The target was an N-acetyltransferase from Glutamicibacter halophytocola.

Target sequence: MSEIQPVFLPERQRFALDDNGKIIGAAHYRDFDGAEGTERIFFHTTVDEDYAGQGLASVLVKFALQNTIASGAKIVAVCPYVKGYVAKHSEYDQHLAKPTRAHLEILPRG

Starting antibody Fv, numbered sequentially along each chain: VH: QVQLQQSGPELVRPGVSVKISCKGSGYTFTDYYMHWVKQSHAESLEWIGVIVPLYGLINYNQKFKDKATMTVDISSSTAYLELARLTSEDSAIYYCARSEYGPVAFDYWGQGTLVTVSS VL: DIVMTQTPKFLLVSAGDKVTITCKASQSVDDDLTWYQQKPGQSPKLLIYYASTRYTGVPDRFTGSGYGTDFTFTISTVQAEDLAVYFCQQYYSSPVTFGGGTKVEIK

In silico complex, binder last:
Amino acid sequence: MSEIQPVFLPERQRFALDDNGKIIGAAHYRDFDGAEGTERIFFHTTVDEDYAGQGLASVLVKFALQNTIASGAKIVAVCPYVKGYVAKHSEYDQHLAKPTRAHLEILPRG
Amino acid sequence: QVQLQQSGPELVRPGVSVKISCKGSGYTFTDYYMHWVKQSHAESLEWIGVIVPLYGLINYNQKFKDKATMTVDISSSTAYLELARLTSEDSAIYYCARSEYGPVAFDYWGQGTLVTVSS
Amino acid sequence: DIVMTQTPKFLLVSAGDKVTITCKASQSVDDDLTWYQQKPGQSPKLLIYYASTRYTGVPDRFTGSGYGTDFTFTISTVQAEDLAVYFCQQYYSSPVTFGGGTKVEIK
């Protein structure tokens, strides 16, 4: 049985995959204070290549998006994986906010 | 296969400008940031700045804001670095490097463009 | 600007040795720290980002750790092909800054 569990790490601004104490993937975010509430910007998604091919990125992103919706925040899909994921799963459509210049200005870029 | 292909070496006199190109292939150009990095010698890397092709956002290292101009041409998947009013201090290898949105971790680098400014 | 101080500047080691490189930031950079390898005549290559996340395809002998100001990069069993200059880089605060590099030579 798989022991890999998605976890929420708000102090690190990410959702992670935990394999029995080892972090093997993460969905990174930043929260933006929009006019109508919090908009959560997903900008980077990783899964350790030793764990590739097991659908784990999908598990991680589903967990992250469900948690985000439950918190009352909108989803801003910036990273390629989350963009592709929400394009294929229309149940998130009414929870999306389009990426803007203001969103990108608060992301780390140097 | 992701590749960043830079234009060839430049040998120029002081006071002129040079424009370096960096063509991205094997990925969606507008899904990534493009950075420029100067290497003056083996142990000296300096970040020049970042351009975000999709939105045209630019952030320069303040040290280079009067020296460097970054542009992109999305239709050709090409980034450009122009260096103005060259002096001997501008002689270096210049790299383009891409990052995903967010983490400034350069996963692919161009091969570098040697700029030599001689009197 | 955040100053990144790498130590040591030079290492001369034998194949099979453990290599340890330290990077110290002049102020906290959280885990916004990246390590690169630059072999002679080549462009830098990404090894580790977010202080400890190994980039795809990087052998597991390369590890990174740290948070805040003090960061460590380790090659557990150095190989001849690891001859390179290694750089740390922060991106917590603009401008992005690099450490001064550590040259690793193999006897």

All structures were predicted, and all differences in binding were computed from them rather than measured.

Mutant 1 carried heavy-chain p.His35Ser + p.Tyr55Gly + p.Pro103Tyr. His35 had grazed target Arg109, Tyr55 had hydrogen-bonded to target Pro99 and Arg101 while touching Leu104, and Pro103 had rested against target Phe43 and His44. The modelled interface deteriorated sharply relative to the starting design. No reliable pose emerged; stripping away one contacting ring while enlarging another may have spoiled the fit.

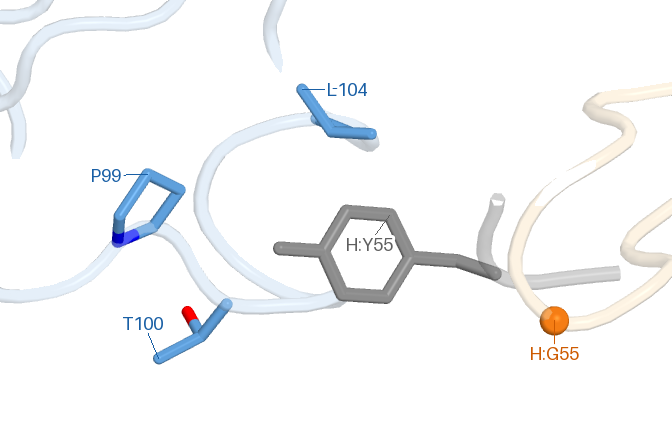
Heavy-chain p.Tyr55Gly is overlaid on the earlier pose (old side chain gray, new orange), with target Pro99, Thr100 and Leu104 in blue. Dashes in these pictures mark polar contacts in a single prediction; the text counts only contacts that most of the models share.

Mutant 2 carried heavy-chain p.Tyr33Ser + p.Leu57Asn + p.Tyr101Trp. Tyr33 had contacted target Arg109, Leu57 target Arg101, Leu104 and Glu105, and Tyr101 target Val78 and Leu104. It was inferior to the starting design by the score. Its placement was uncertain, so no new contacts could explain the result.

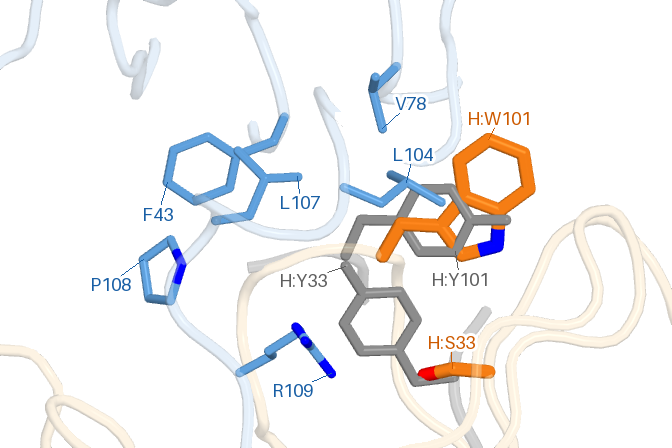
Heavy-chain p.Tyr33Ser + p.Tyr101Trp are shown with target Val78, Leu104 and Arg109.

Mutant 3 combined heavy-chain p.Ile58Thr + p.Val104Pro with light-chain p.Tyr91Phe. Ile58 had made no stable contact, Val104 had lain against target Arg109, and Tyr91 had brushed target Pro108. The modelled interface improved, making this the running best. Phe91 packed against target Arg109 and Gly110, whereas Thr58 and Pro104 had no lasting partners, and some contacts elsewhere lapsed. Losing the hydroxyl may have let the ring settle against the target's C-terminus, and proline may have stiffened CDR-H3.

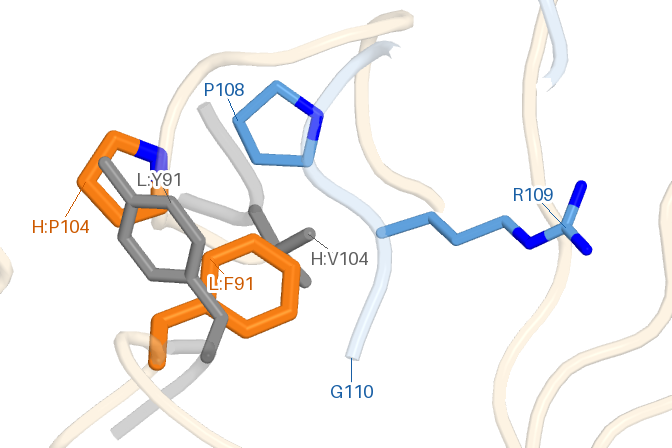
Light-chain p.Tyr91Phe and heavy-chain p.Val104Pro appear beside target Pro108, Arg109 and Gly110.

Mutant 4 combined heavy-chain p.Leu57Phe with light-chain p.Tyr49Leu + p.Phe91Tyr. Leu57 had touched target Arg101 and Glu105, Tyr49 had hydrogen-bonded to target His44, and Phe91 had met target Arg109 and Gly110. The set was predicted to be deleterious. Phe57 additionally reached target Arg109, but Leu49 scarcely met the target and Tyr91 disengaged, losses that probably outweighed contacts gained elsewhere.

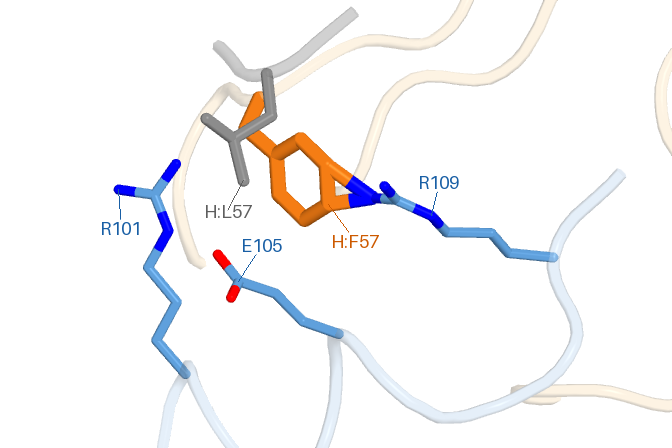
Heavy-chain p.Leu57Phe is shown with target Arg101, Glu105 and Arg109.

Mutant 5 carried heavy-chain p.Tyr55Phe + p.Leu57Lys in CDR-H2. Both residues had leaned on a target helix, Tyr55 at Arg101 and Leu104, and Leu57 at Arg101 and Glu105. Superior by the score, it became the running best. Phe55 packed against target Arg101 and Glu105, and Lys57 formed a salt bridge with that glutamate, plausibly offsetting repulsion from nearby target Arg109. Light-chain Arg54 also gained a salt bridge to target Asp48.

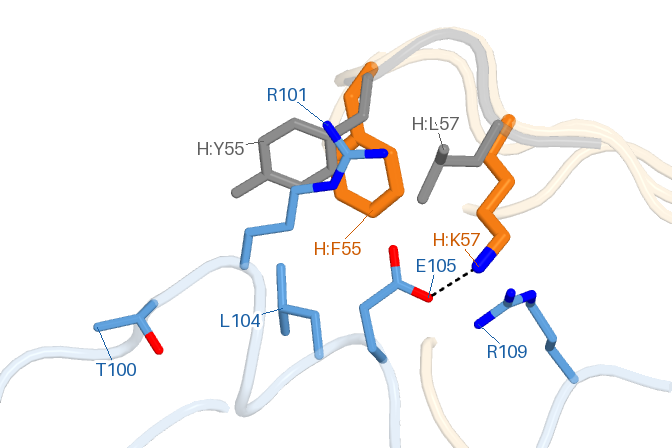
Heavy-chain p.Tyr55Phe + p.Leu57Lys appear with target Arg101, Leu104, Glu105 and Arg109.

Mutant 6 carried heavy-chain p.Tyr101Ile + p.Pro103Arg in CDR-H3. Tyr101 had contacted target Leu104, and Pro103 target Phe43 and His44. The pair was predicted to be strongly deleterious. No dependable pose was found; a long, charged arginine may have been ill suited to the aromatic patch that held the compact proline.

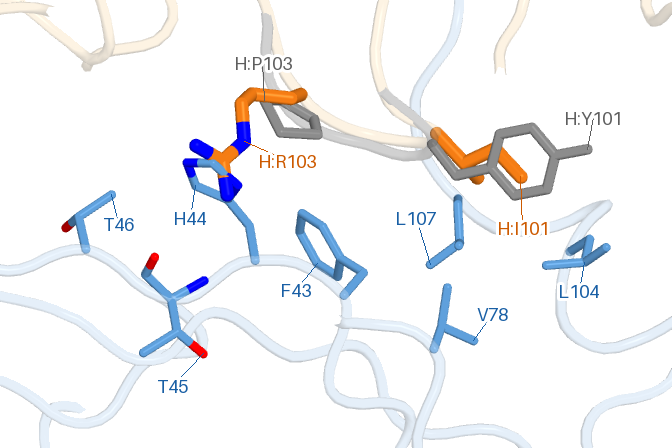
Heavy-chain p.Tyr101Ile + p.Pro103Arg are overlaid on the earlier pose near target Phe43, His44 and Leu104.

Mutant 7 carried light-chain p.Asp31Leu + p.Tyr49Lys + p.Phe91Arg. Asp31 had formed a salt bridge with target Arg14, Tyr49 had hydrogen-bonded to target His44, and Phe91 had touched target Arg109 and Gly110. The modelled interface deteriorated greatly, leaving the pose unresolved. Removing an ion pair and placing positive charge near target Arg109 were both plausible causes.

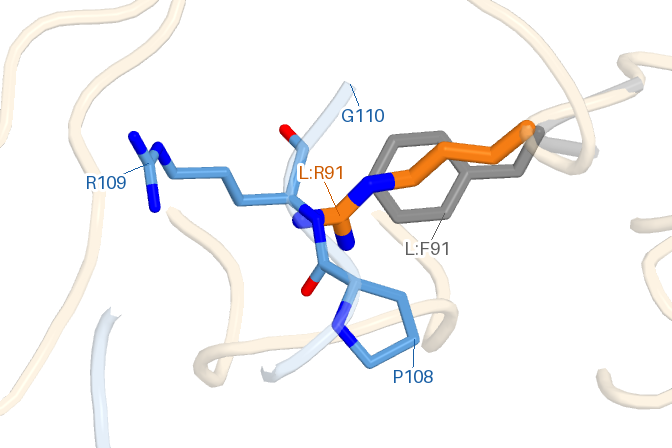
Light-chain p.Phe91Arg is overlaid on the earlier pose beside target Pro108, Arg109 and Gly110.

Mutant 8 carried heavy-chain p.Val50His + p.Pro103Ile. Val50 had skimmed target Arg109 and Gly110, while Pro103 had sat against target Phe43 and His44. By the score it was far inferior to the running best. It could not be placed reliably, perhaps because the larger side chains crowded their sites.

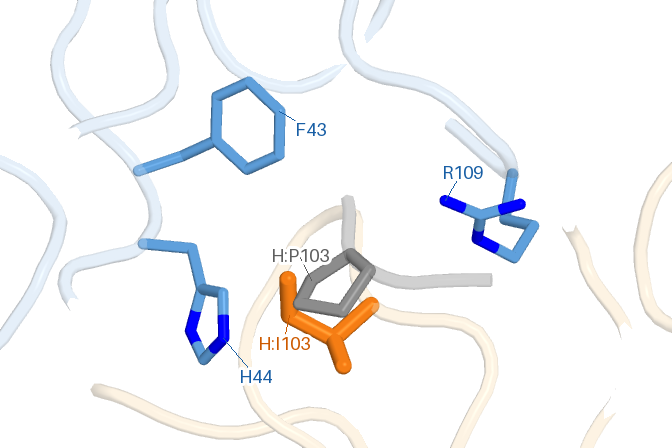
Heavy-chain p.Pro103Ile is shown with target Phe43, His44 and Arg109.

Mutant 9 combined heavy-chain p.His35Tyr with light-chain p.Tyr50Phe + p.Arg54Tyr. His35 had grazed target Arg109, Tyr50 had contacted target His28, and Arg54 had formed salt bridges with target Asp48 and Asp50. A strongly deleterious effect was predicted. Tyr35 hydrogen-bonded to the target Arg109 backbone and Phe50 touched target His28 and Phe43, but Tyr54 found no partner. Losing both salt bridges, and the backbone hydrogen bond between heavy-chain Gly102 and target Pro108, probably dominated.

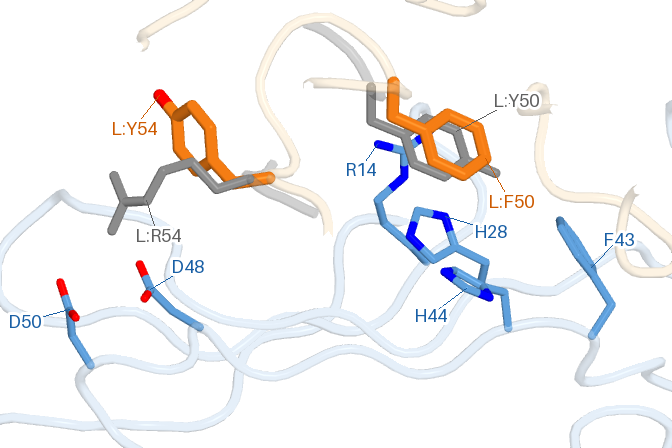
Light-chain p.Tyr50Phe + p.Arg54Tyr appear with target His28, Phe43, Asp48 and Asp50.

Mutant 10 combined heavy-chain p.Lys57Gln with light-chain p.Ser94Arg + p.Val96Ala. Lys57 had paired with target Glu105, and the other two had lightly touched target Gly110. The modelled interface deteriorated. Gln57 hydrogen-bonded to target Arg101 and Arg94 to the target Gly110 backbone, but the pose shifted, costing heavy-chain contacts with target Phe43 and Pro108. The new bonds apparently did not repay those losses and that of the lysine's salt bridge.

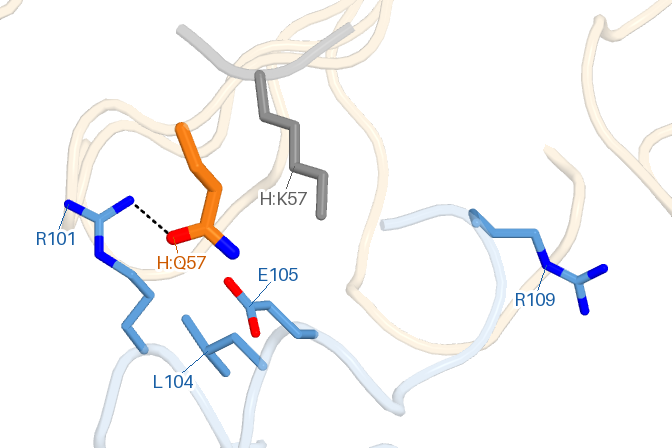
Heavy-chain p.Lys57Gln is shown with target Arg101, Glu105 and Arg109.

Mutant 11 combined heavy-chain p.Tyr33His + p.Phe55Leu with light-chain p.Val96Leu. Tyr33 had rested on target Arg109, Phe55 on target Arg101 and Glu105, and Val96 marginally on target Gly110. It proved far inferior by the score. No trustworthy pose resulted; leucine may have covered the target helix less well than a flat ring.

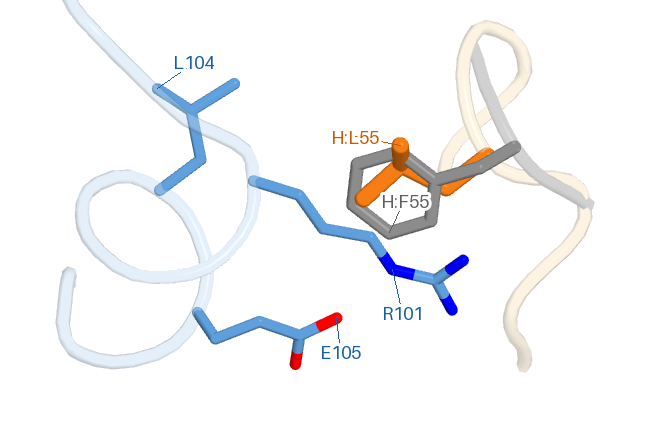
Heavy-chain p.Phe55Leu is overlaid on the earlier pose near target Arg101, Leu104 and Glu105.

Mutant 12 carried heavy-chain p.Asn59Gln + p.Pro103Thr. Asn59 had hydrogen-bonded to the target Gly110 backbone, and Pro103 had contacted target Phe43 and His44. The modelled interface deteriorated severely. Gln59 preserved the hydrogen bond, whereas Thr103 kept only target His44, suggesting that the proline's packing or its restraint on the loop was the greater loss.

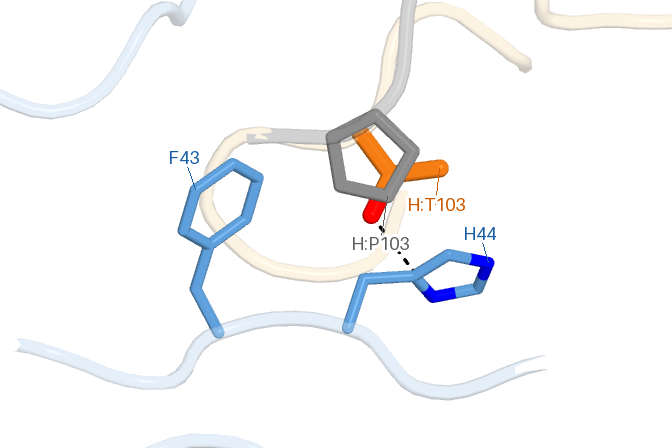
Heavy-chain p.Pro103Thr appears beside target Phe43 and His44.

Mutant 13 combined heavy-chain p.Lys57Gln + p.Pro103Tyr with light-chain p.Tyr50Glu. Lys57 had paired with target Glu105, Pro103 had touched target Phe43 and His44, and Tyr50 target His28. The combination was predicted to be highly deleterious. Glu50 gained a salt bridge to target Arg14 and a hydrogen bond to target His28, and Gln57 hydrogen-bonded to target Glu105. However, Tyr103 missed target Phe43, and light-chain contacts with target His44, Thr46 and Asp48 lapsed, which probably mattered more.

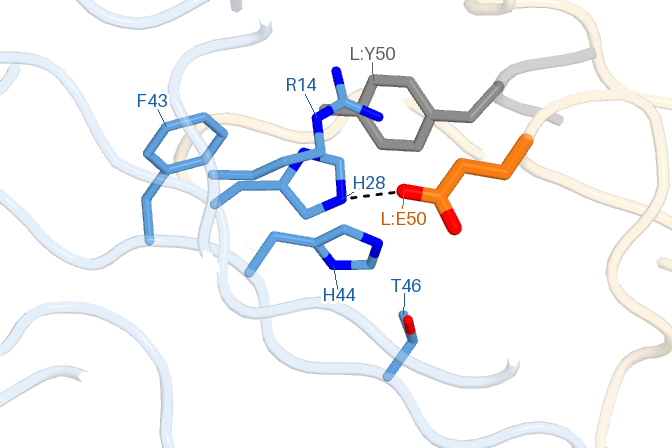
Light-chain p.Tyr50Glu is shown with target Arg14, His28 and His44.

Mutant 14 combined heavy-chain p.Phe55Leu + p.Tyr101Leu with light-chain p.Tyr50Arg. Phe55 had contacted target Arg101 and Glu105, Tyr101 target Leu104, and Tyr50 target His28. The score placed it far below the running best. Its pose was indeterminate, possibly because three contacting aromatic rings had been removed together.

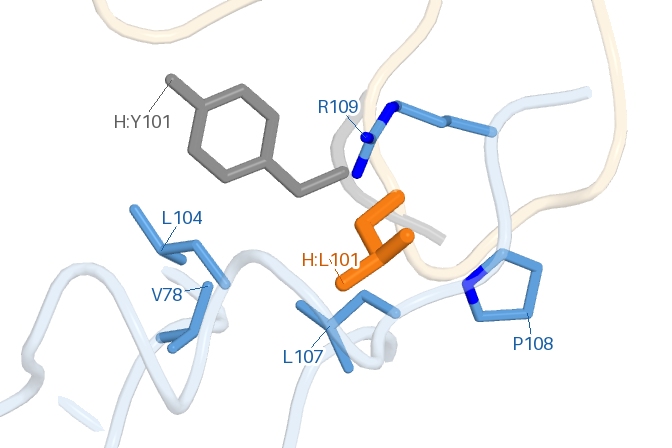
Heavy-chain p.Tyr101Leu is overlaid on the earlier pose near target Val78, Leu104 and Leu107.

Mutant 15 carried heavy-chain p.Tyr33Phe + p.Phe55Leu. Tyr33 had lain against target Arg109, and Phe55 against target Arg101 and Glu105. The modelled interface deteriorated sharply, and no reliable pose emerged. Since position 33 lost only a hydroxyl, suspicion fell on Leu55, shared with mutants 11 and 14, although it was not tested alone.

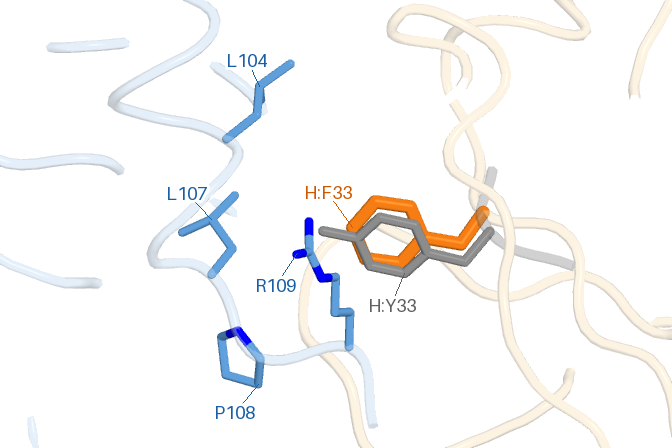
Heavy-chain p.Tyr33Phe appears with target Leu104, Pro108 and Arg109.

Mutant 16 combined heavy-chain p.Tyr33Asn + p.Thr58Ile with light-chain p.Tyr92Lys. Only Tyr33 had made a stable contact, with target Arg109. The set was predicted to be beneficial and became the running best. Asn33 merely brushed that arginine, Ile58 and Lys92 had no lasting partners, and heavy-chain Tyr101 newly reached target Leu107. That hydrophobic packing may have helped, but the contacts did not clearly explain the gain.

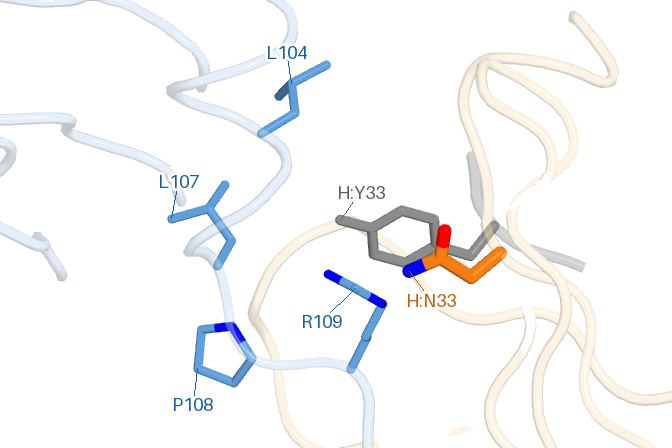
Heavy-chain p.Tyr33Asn is shown with target Leu104, Leu107 and Arg109.

Mutant 17 combined heavy-chain p.Lys57Leu with light-chain p.Tyr50Glu + p.Arg54Tyr. Lys57 had paired with target Glu105, Tyr50 had touched target His28, and Arg54 had bridged target Asp48 and Asp50. It was far inferior by the score. Leu57 packed along the target helix, Glu50 hydrogen-bonded to target His44 in place of light-chain Tyr49, and Tyr54 touched target Asp50. These and other gains probably could not replace the three broken salt bridges.

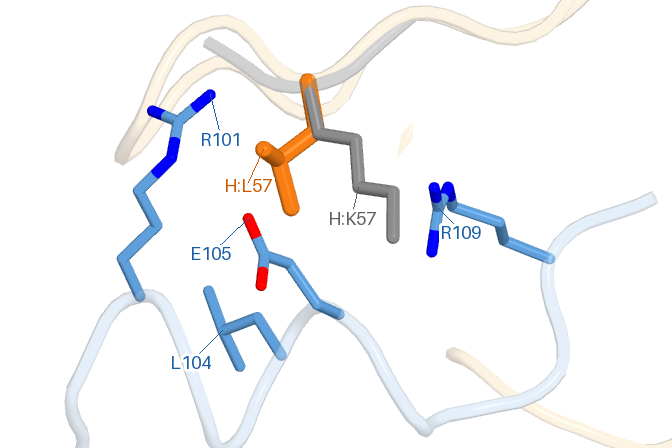
Heavy-chain p.Lys57Leu appears near target Arg101, Leu104 and Glu105, with the earlier binder overlaid on the new pose.

Mutant 16 was the best overall, far superior to the starting design by the score. It accumulated the changes of mutants 3, 5 and 16, leaving heavy-chain p.Tyr33Asn + p.Tyr55Phe + p.Leu57Lys + p.Val104Pro and light-chain p.Tyr91Phe + p.Tyr92Lys, with heavy-chain Ile58 restored.

Final sequence: VH: QVQLQQSGPELVRPGVSVKISCKGSGYTFTDYNMHWVKQSHAESLEWIGVIVPLFGKINYNQKFKDKATMTVDISSSTAYLELARLTSEDSAIYYCARSEYGPPAFDYWGQGTLVTVSS VL: DIVMTQTPKFLLVSAGDKVTITCKASQSVDDDLTWYQQKPGQSPKLLIYYASTRYTGVPDRFTGSGYGTDFTFTISTVQAEDLAVYFCQQFKSSPVTFGGGTKVEIK

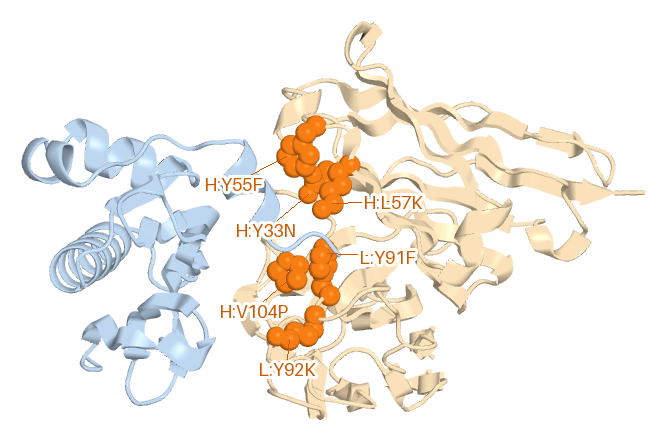
The final complex is shown with the target pale blue, the binder pale orange and side chains differing from the start as orange spheres.

Because no change was tested singly, preferences at individual positions remained inferences. On the heavy chain, the predictions favored an aromatic ring at 55 against the target helix, lysine at 57 opposite target Glu105, tyrosine at 101 against target Leu104 and Leu107, and a compact proline at 103 on target Phe43 and His44. The target's C-terminal tail was held by hydrogen bonds to its backbone from heavy-chain Asn59 and Gly102, and by packing from heavy-chain Trp47 and light-chain Phe91. Elsewhere on the light chain, the predictions favored tyrosines at 49 and 50 against target His44 and His28, an acidic residue at 31 facing target Arg14, and arginine at 54 facing target Asp48 and Asp50.

The predictions disfavored every combination that replaced heavy-chain Tyr101 or Pro103, removed the ring at heavy-chain 55, or altered light-chain Asp31, Tyr49, Tyr50 or Arg54. They also argued against giving up the salt bridge to target Glu105, even where new hydrogen bonds formed in exchange.